The target is shikimate kinase from Pseudomonadota, a bacterial enzyme in the pathway that leads to aromatic amino acids. The site in play spans several helices and loops, mixing hydrophobic patches with acidic and basic side chains. Facing it is a helical minibinder of 92 residues.

Target sequence: MIKINKIILLVGLIGSGKTSVGKRLAKKLNLPFIDGDQEIEKAAGLSVIDVFKCFGMEEYRAGEERIMKRLLSGSPCVLASGGGAFVADQTRQLAKKTALTVWLKADIDVLYNRTTGRKRRPFLQCSDSKIKSKLQTYIDAEYPYYSEADIVVETKNEAVDNTVERVLKAITGHINQSPKEKAVS

Starting binder: SKEELFKEIDFIYFYILDKEVDEALAESISKSLLSFISDYIKDNGLSAEEAYELVSEYMEEDYGEAKGSEGYELFYNAFSSSFESEFEKLNQ

All the structures and binding outcomes here are predictions, with no experimental measurements behind them. Each mutant is made from the parent sequence, meaning the best binder so far, and compared with it. Mutations are always in the binder, and they carry forward only when a mutant becomes the new parent.

## Mutant 1: Glu20 to Trp

Glu20, in a binder loop, forms salt bridges with the target's Lys23 and Arg24. With Trp in its place, predicted binding is weaker. The indole finds no lasting partner, and the binder's Phe11 and Phe36 lose contact with target Ile49. Giving up charge pairs for no new packing probably accounts for the drop.

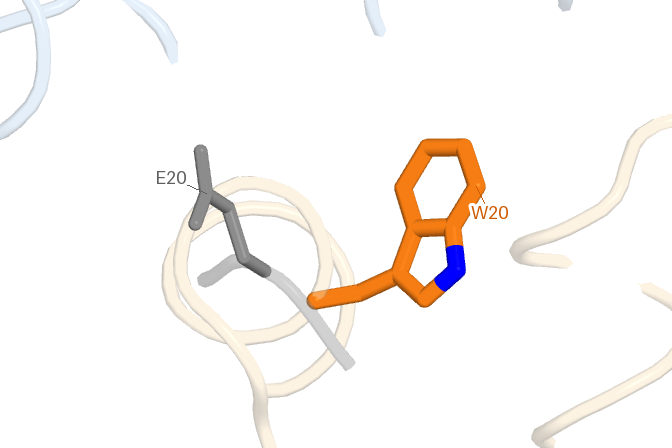
Glu20 to Trp, with the old binder laid onto the new pose; close-ups show the old side chain in gray, the new in orange and target residues in blue, though none is near enough here. Only one of the repeated predictions is pictured each time, with dashes for its possible hydrogen bonds; the text goes by what most predictions agree on, which may be fewer bonds.

## Mutant 2: positions 12, 18, 64 and 65

This mutant combines Ile12 to Val, Asp18 to Asn, Gly64 to Val and Glu65 to Val. In helix 1, Ile12 rests against target Ile49, while Asp18 touches target Ile14 and hydrogen bonds to the Gly15 backbone beside it. In the loop after helix 3, Gly64 grazes target Arg118, and Glu65 engages target Tyr112, Arg118, Ser129 and Ile131.

The combination ranks far worse. No reliable bound arrangement emerges, and this mutant alone cannot tell us which mutation is responsible.

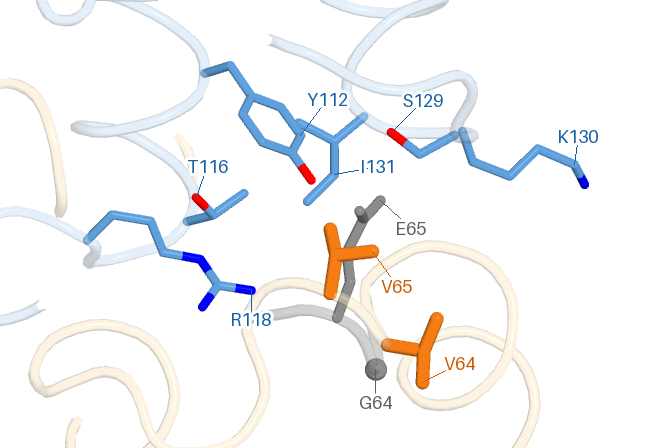
Glu65 to Val and Gly64 to Val, with target Tyr112, Arg118, Ser129 and Ile131.

## Mutant 3: Tyr63 to Phe

Tyr63 in helix 3 lies against the target's Ile131 and Lys134. Removing its hydroxyl leaves the ranking about the same. Phe keeps both contacts, suggesting that the ring does the work here. The parent retains Tyr.

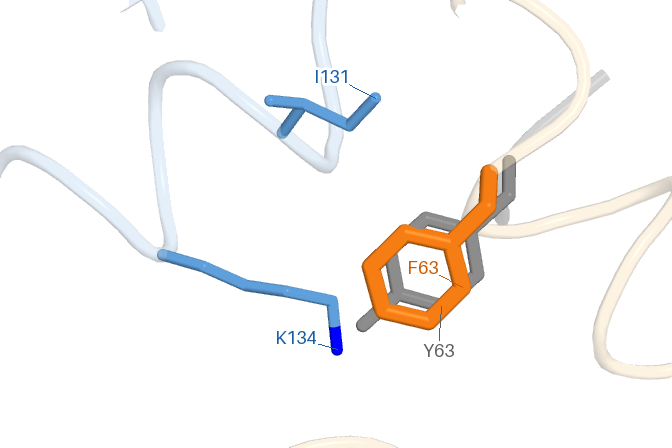
Tyr63 to Phe beside target Ile131 and Lys134.

## Mutant 4: Glu65 to Val

Now Glu65 changes alone. It hydrogen bonds to target Tyr112 and Ser129, lies against Tyr112 and Ile131, and reaches target Arg118 through a backbone hydrogen bond. The Val mutant scores far below the parent, and its placement on the target becomes uncertain. A short, branched hydrocarbon probably cannot replace glutamate's reach and polar tip. This mutation could be enough to explain mutant 2.

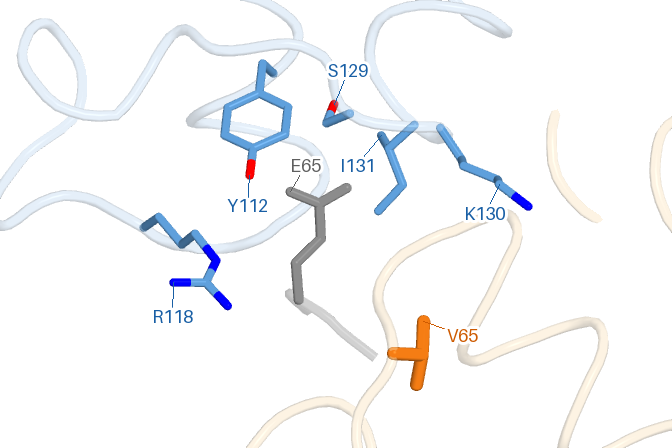
Glu65 to Val, laid onto the earlier pose, with target Tyr112, Arg118, Ser129 and Ile131.

## Mutant 5: positions 13, 19, 36 and 62

The mutations are Tyr13 to Met, Lys19 to Glu, Phe36 to Tyr and Asp62 to Gln. In helix 1, Tyr13 hydrogen bonds to the backbone of target Thr115, and Lys19 pairs with target Asp35 and Asp37. Phe36 in helix 2 touches target Ile49 and Lys53, while Asp62 in helix 3 pairs with target Lys130 and Lys134.

Predicted binding is much weaker, with no dependable model of the complex. Disrupting salt bridges in two regions is a plausible cause, though the individual effects are not separated.

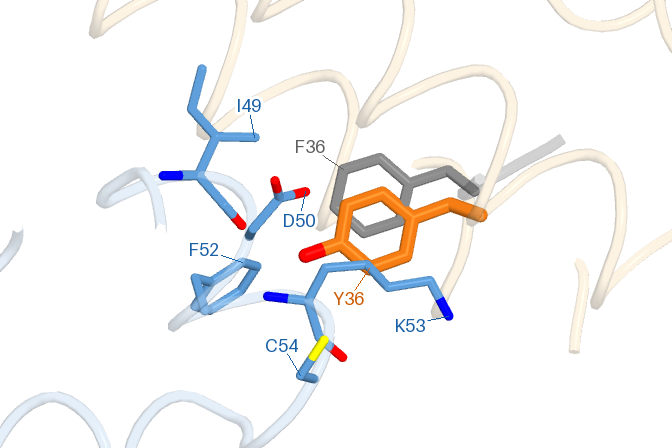
Phe36 to Tyr, laid onto the earlier pose, near target Ile49, Phe52 and Lys53.

## Mutant 6: positions 18, 35, 61 and 65

Here Asp18 to Tyr joins Ser35 to Leu, Glu61 to Trp and Glu65 to Met. Asp18 meets target Ile14 and Gly15, Ser35 in helix 2 touches target Lys53, and Glu61 in helix 3 brushes target Lys130. Glu65 holds its hydrogen bonds to target Tyr112 and Ser129.

The predicted effect is strongly negative, and the binder cannot be placed with confidence. Every swap trades a polar side chain for a greasier one, so lost polar contacts may be to blame.

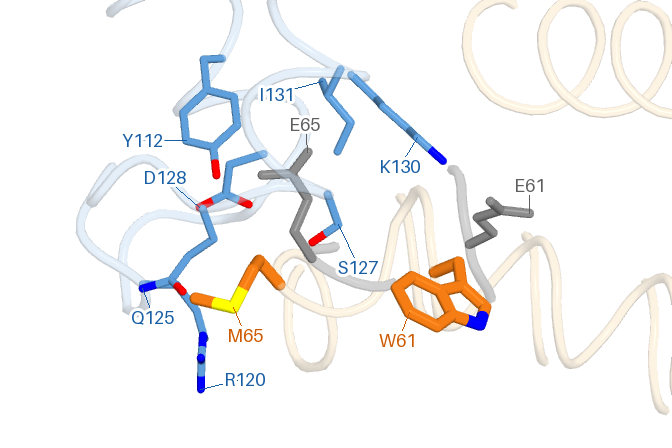
Glu65 to Met and Glu61 to Trp, with target Tyr112, Lys130 and Ile131 among the residues drawn.

## Mutant 7: Ser32 to Trp

Ser32 in helix 2 sits against the target's Ile49 and hydrogen bonds to its Asp50. Trp here ranks far worse and yields no trustworthy pose. The large ring probably crowds a spot where the helix runs close to the target, besides removing the serine hydroxyl.

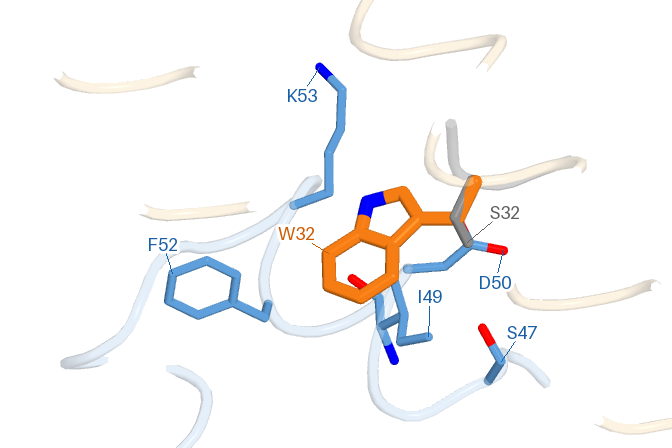
Ser32 to Trp, laid onto the earlier pose, with target Ile49, Asp50 and Lys53.

## Mutant 8: Leu17 to Ile

Leu17 in helix 1 leans on the target's Thr115. The Ile mutant scores above the parent and becomes the new parent sequence. Ile touches the same threonine, while binder Glu65 exchanges its backbone hydrogen bond with target Arg118 for a bond to the backbone of target Ile131. The different branching may adjust the fit, but the contacts offer no clear explanation.

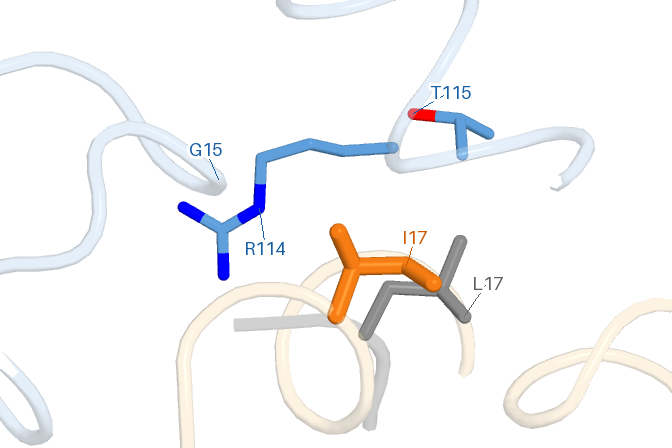
Leu17 to Ile near target Gly15, Arg114 and Thr115.

## Mutant 9: Gly68 to Tyr

Gly68 is a loop residue with no persistent target contact. Replacing it with Tyr is expected to hurt. The ring gains no stable partner, and binder Glu65 loses its bond to the backbone of target Ile131. Glycine may permit a loop shape that Tyr resists.

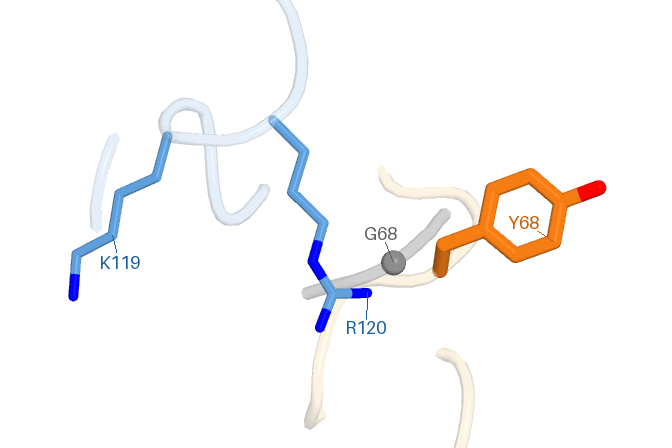
Gly68 to Tyr with target Lys119 and Arg120.

## Mutant 10: Ser69 to Asn

Next along the loop, Ser69 rests on the target's Thr116. With Asn, the design ranks worse. The new residue hydrogen bonds to the target backbone at Arg114, Thr115 and Thr116, and binder Tyr13, Phe14 and Tyr63 gain contacts too. However, binder Ala66 leaves target Thr116, and Glu65 again loses its bond to target Ile131. Those losses may outweigh the gains: extra contacts do not guarantee a better prediction.

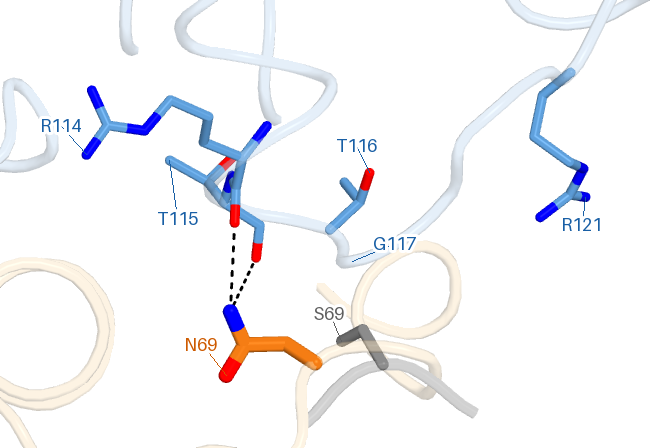
Ser69 to Asn beside target Arg114, Thr115 and Thr116.

## Mutant 11: Glu8 to Phe

Glu8, early in helix 1, touches the target's Phe52. Predicted binding is essentially unchanged with Phe, so the parent stays. The ring spreads across target Ile49, Phe52 and Lys53, a chemically sensible match that apparently adds little by itself.

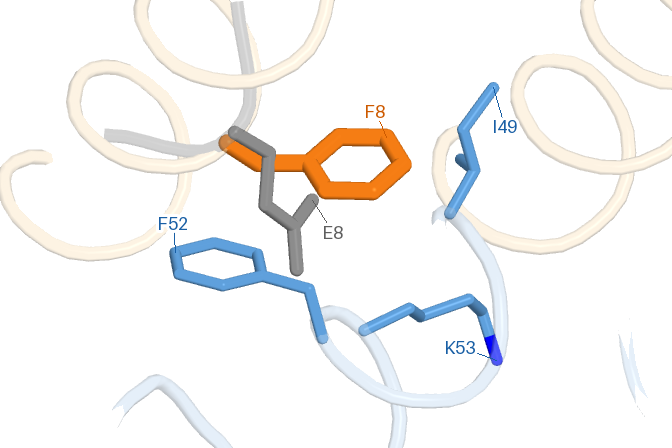
Glu8 to Phe with target Ile49, Phe52 and Lys53.

## Mutant 12: positions 8, 25, 59 and 69

Glu8 to Phe and Ser69 to Asn are combined with Leu25 to Glu and Met59 to Phe. Glu8 touches target Phe52 and Ser69 touches target Thr116. Leu25 in helix 2 and Met59 in helix 3 make no sustained contact with the target.

This mutant ranks better, and all four mutations enter the parent sequence. Phe8 covers target Ile49, Phe52 and Lys53, while Asn69 bonds to the target backbone at Arg114 and Thr116. Elsewhere, binder Phe14 reaches target Tyr138 and binder Tyr63 bonds to target Lys134, although binder Asp39 loses its salt bridge to target Lys53.

Glu25 and Phe59 remain off the interface. Since neither Phe8 nor Asn69 helps alone, the gain may come from the combination, or from the other two mutations acting on the binder's fold.

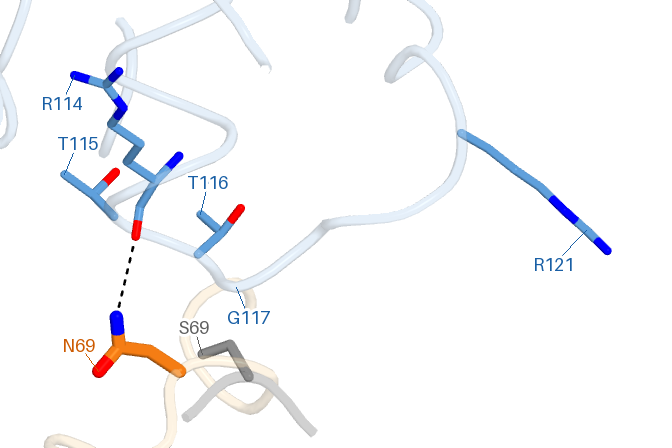
Ser69 to Asn in the combined mutant, with target Arg114, Thr115 and Thr116.

## Mutant 13: Lys19 to Glu

Lys19 in helix 1 forms salt bridges with the target's Asp35 and Asp37. Reversing its charge makes predicted binding far weaker. Glu19 now sits near both carboxylates, so attraction likely turns into repulsion. The same mutation may have contributed to the result of mutant 5.

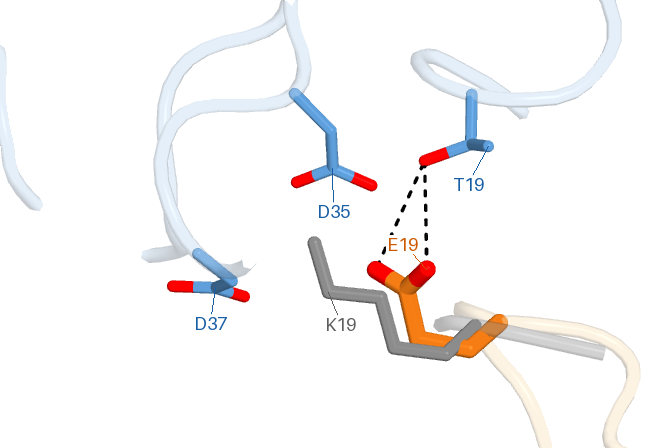
Lys19 to Glu near the target's Thr19, Asp35 and Asp37.

## Mutant 14: Tyr13 to Phe

Tyr13 in helix 1 lies against target Thr115 and hydrogen bonds to its backbone. The predicted effect of Phe is positive, and this mutant becomes the parent. The ring stays on Thr115, binder Asn69 picks up a bond to that threonine's backbone, and binder Tyr63 settles against target Lys134. Removing the hydroxyl may free the target backbone for Asn69 while preserving the packing.

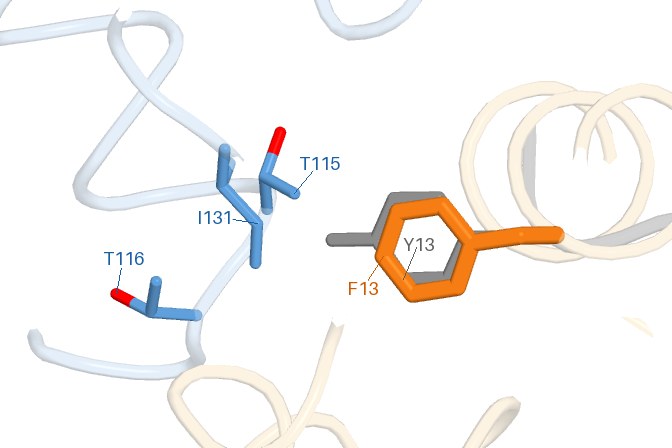
Tyr13 to Phe with target Thr115, Thr116 and Ile131.

## Mutant 15: Lys7 to Glu

Lys7 in helix 1 only skims the target's Phe52. The Glu mutant scores about level with the parent and is not kept. Glu7 makes fuller contact with that ring, but neither side chain forms a salt bridge to the target, which may be why charge matters little here.

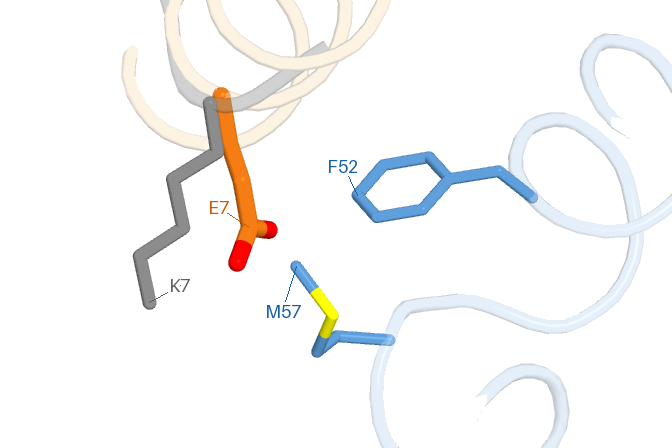
Lys7 to Glu near target Phe52 and Met57.

## Mutant 16: Phe13 to Gln

Phe13 presses its ring against the target's Thr115. With Gln, the design scores far below the parent. Gln holds no lasting target contact and the binder shifts, separating its Phe14 from target Lys134 and its Asp62 from target Lys130. Together with the Tyr and Phe results, this suggests that a ring here helps seat the binder.

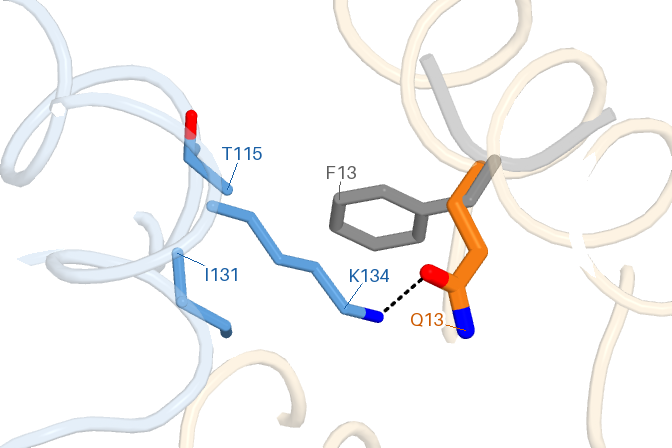
Phe13 to Gln with target Thr115, Ile131 and Lys134.

## Mutant 17: positions 14, 61, 62 and 65

This mutant carries Phe14 to Leu, Glu61 to Trp, Asp62 to Asn and Glu65 to Tyr. Phe14 in helix 1 nestles among target Ile14, Lys134 and Tyr138. Glu61 grazes target Lys130, Asp62 pairs with target Lys130 and Lys134, and Glu65 bonds to target Tyr112 and Ser129.

The set is expected to hurt greatly. In a shifted pose, Leu14 keeps only target Ile14, Tyr65 rests on target Thr115, and Trp61 and Asn62 find no steady partners. Lost packing, salt bridges and hydrogen bonds could all contribute.

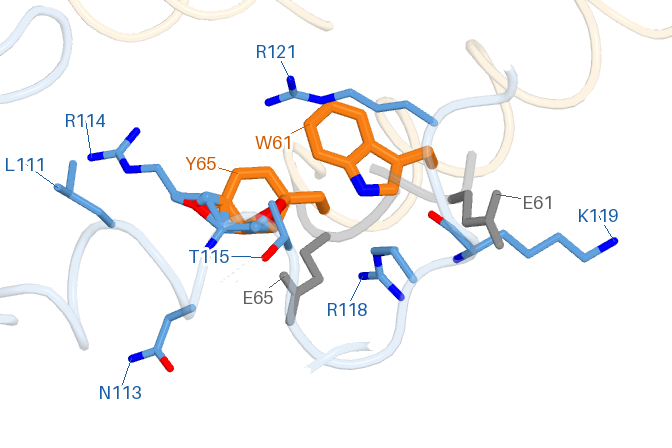
Glu65 to Tyr and Glu61 to Trp, with the old binder laid onto the new pose, near target Arg114, Thr115 and Arg118.

## The resulting design

The best design overall is mutant 14: SKEELFKFIDFIFFYIIDKEVDEAEAESISKSLLSFISDYIKDNGLSAEEAYELVSEYFEEDYGEAKGNEGYELFYNAFSSSFESEFEKLNQ

It carries Glu8 to Phe, Tyr13 to Phe, Leu17 to Ile, Leu25 to Glu, Met59 to Phe and Ser69 to Asn. It ranks far better than the starting binder, and its interface is predicted with confidence.

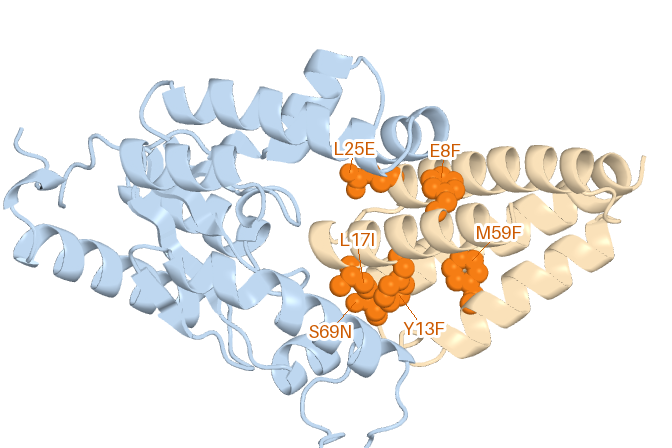
The final complex, with the target in pale blue, the binder in pale orange and side chains that differ from the start as orange spheres.

## What this target wants

The predictions favor a hydrophobic face on the binder's first helix. Phe13 and Ile17 meet target Thr115, with Phe preferred over Tyr and Ile over Leu. Binder Phe14 lies among target Ile14, Lys134 and Tyr138, while binder Phe8, Phe11, Ile12 and Tyr15 cover the patch around target Ile49. On helix 3, either Tyr or Phe at position 63 suits target Ile131 and Lys134, at least in the starting design.

Around that packing, the predictions favor matched polar groups. The clearest cases are a positive Lys19 facing target Asp35 and Asp37, and Glu65 reaching target Tyr112 and Ser129. A small, polar Ser32 fits beside target Asp50. An acidic Asp62 complements target Lys130 and Lys134, though it is never mutated alone. Binder Asn69 bonds to the target backbone, but ranks worse as a lone mutation and is kept only as part of a combination.

The changes to avoid in the binder are a negative charge at 19, loss of the glutamate at 65, a flexible polar residue such as Gln at 13, and bulky aromatics at 20, 32 or 68.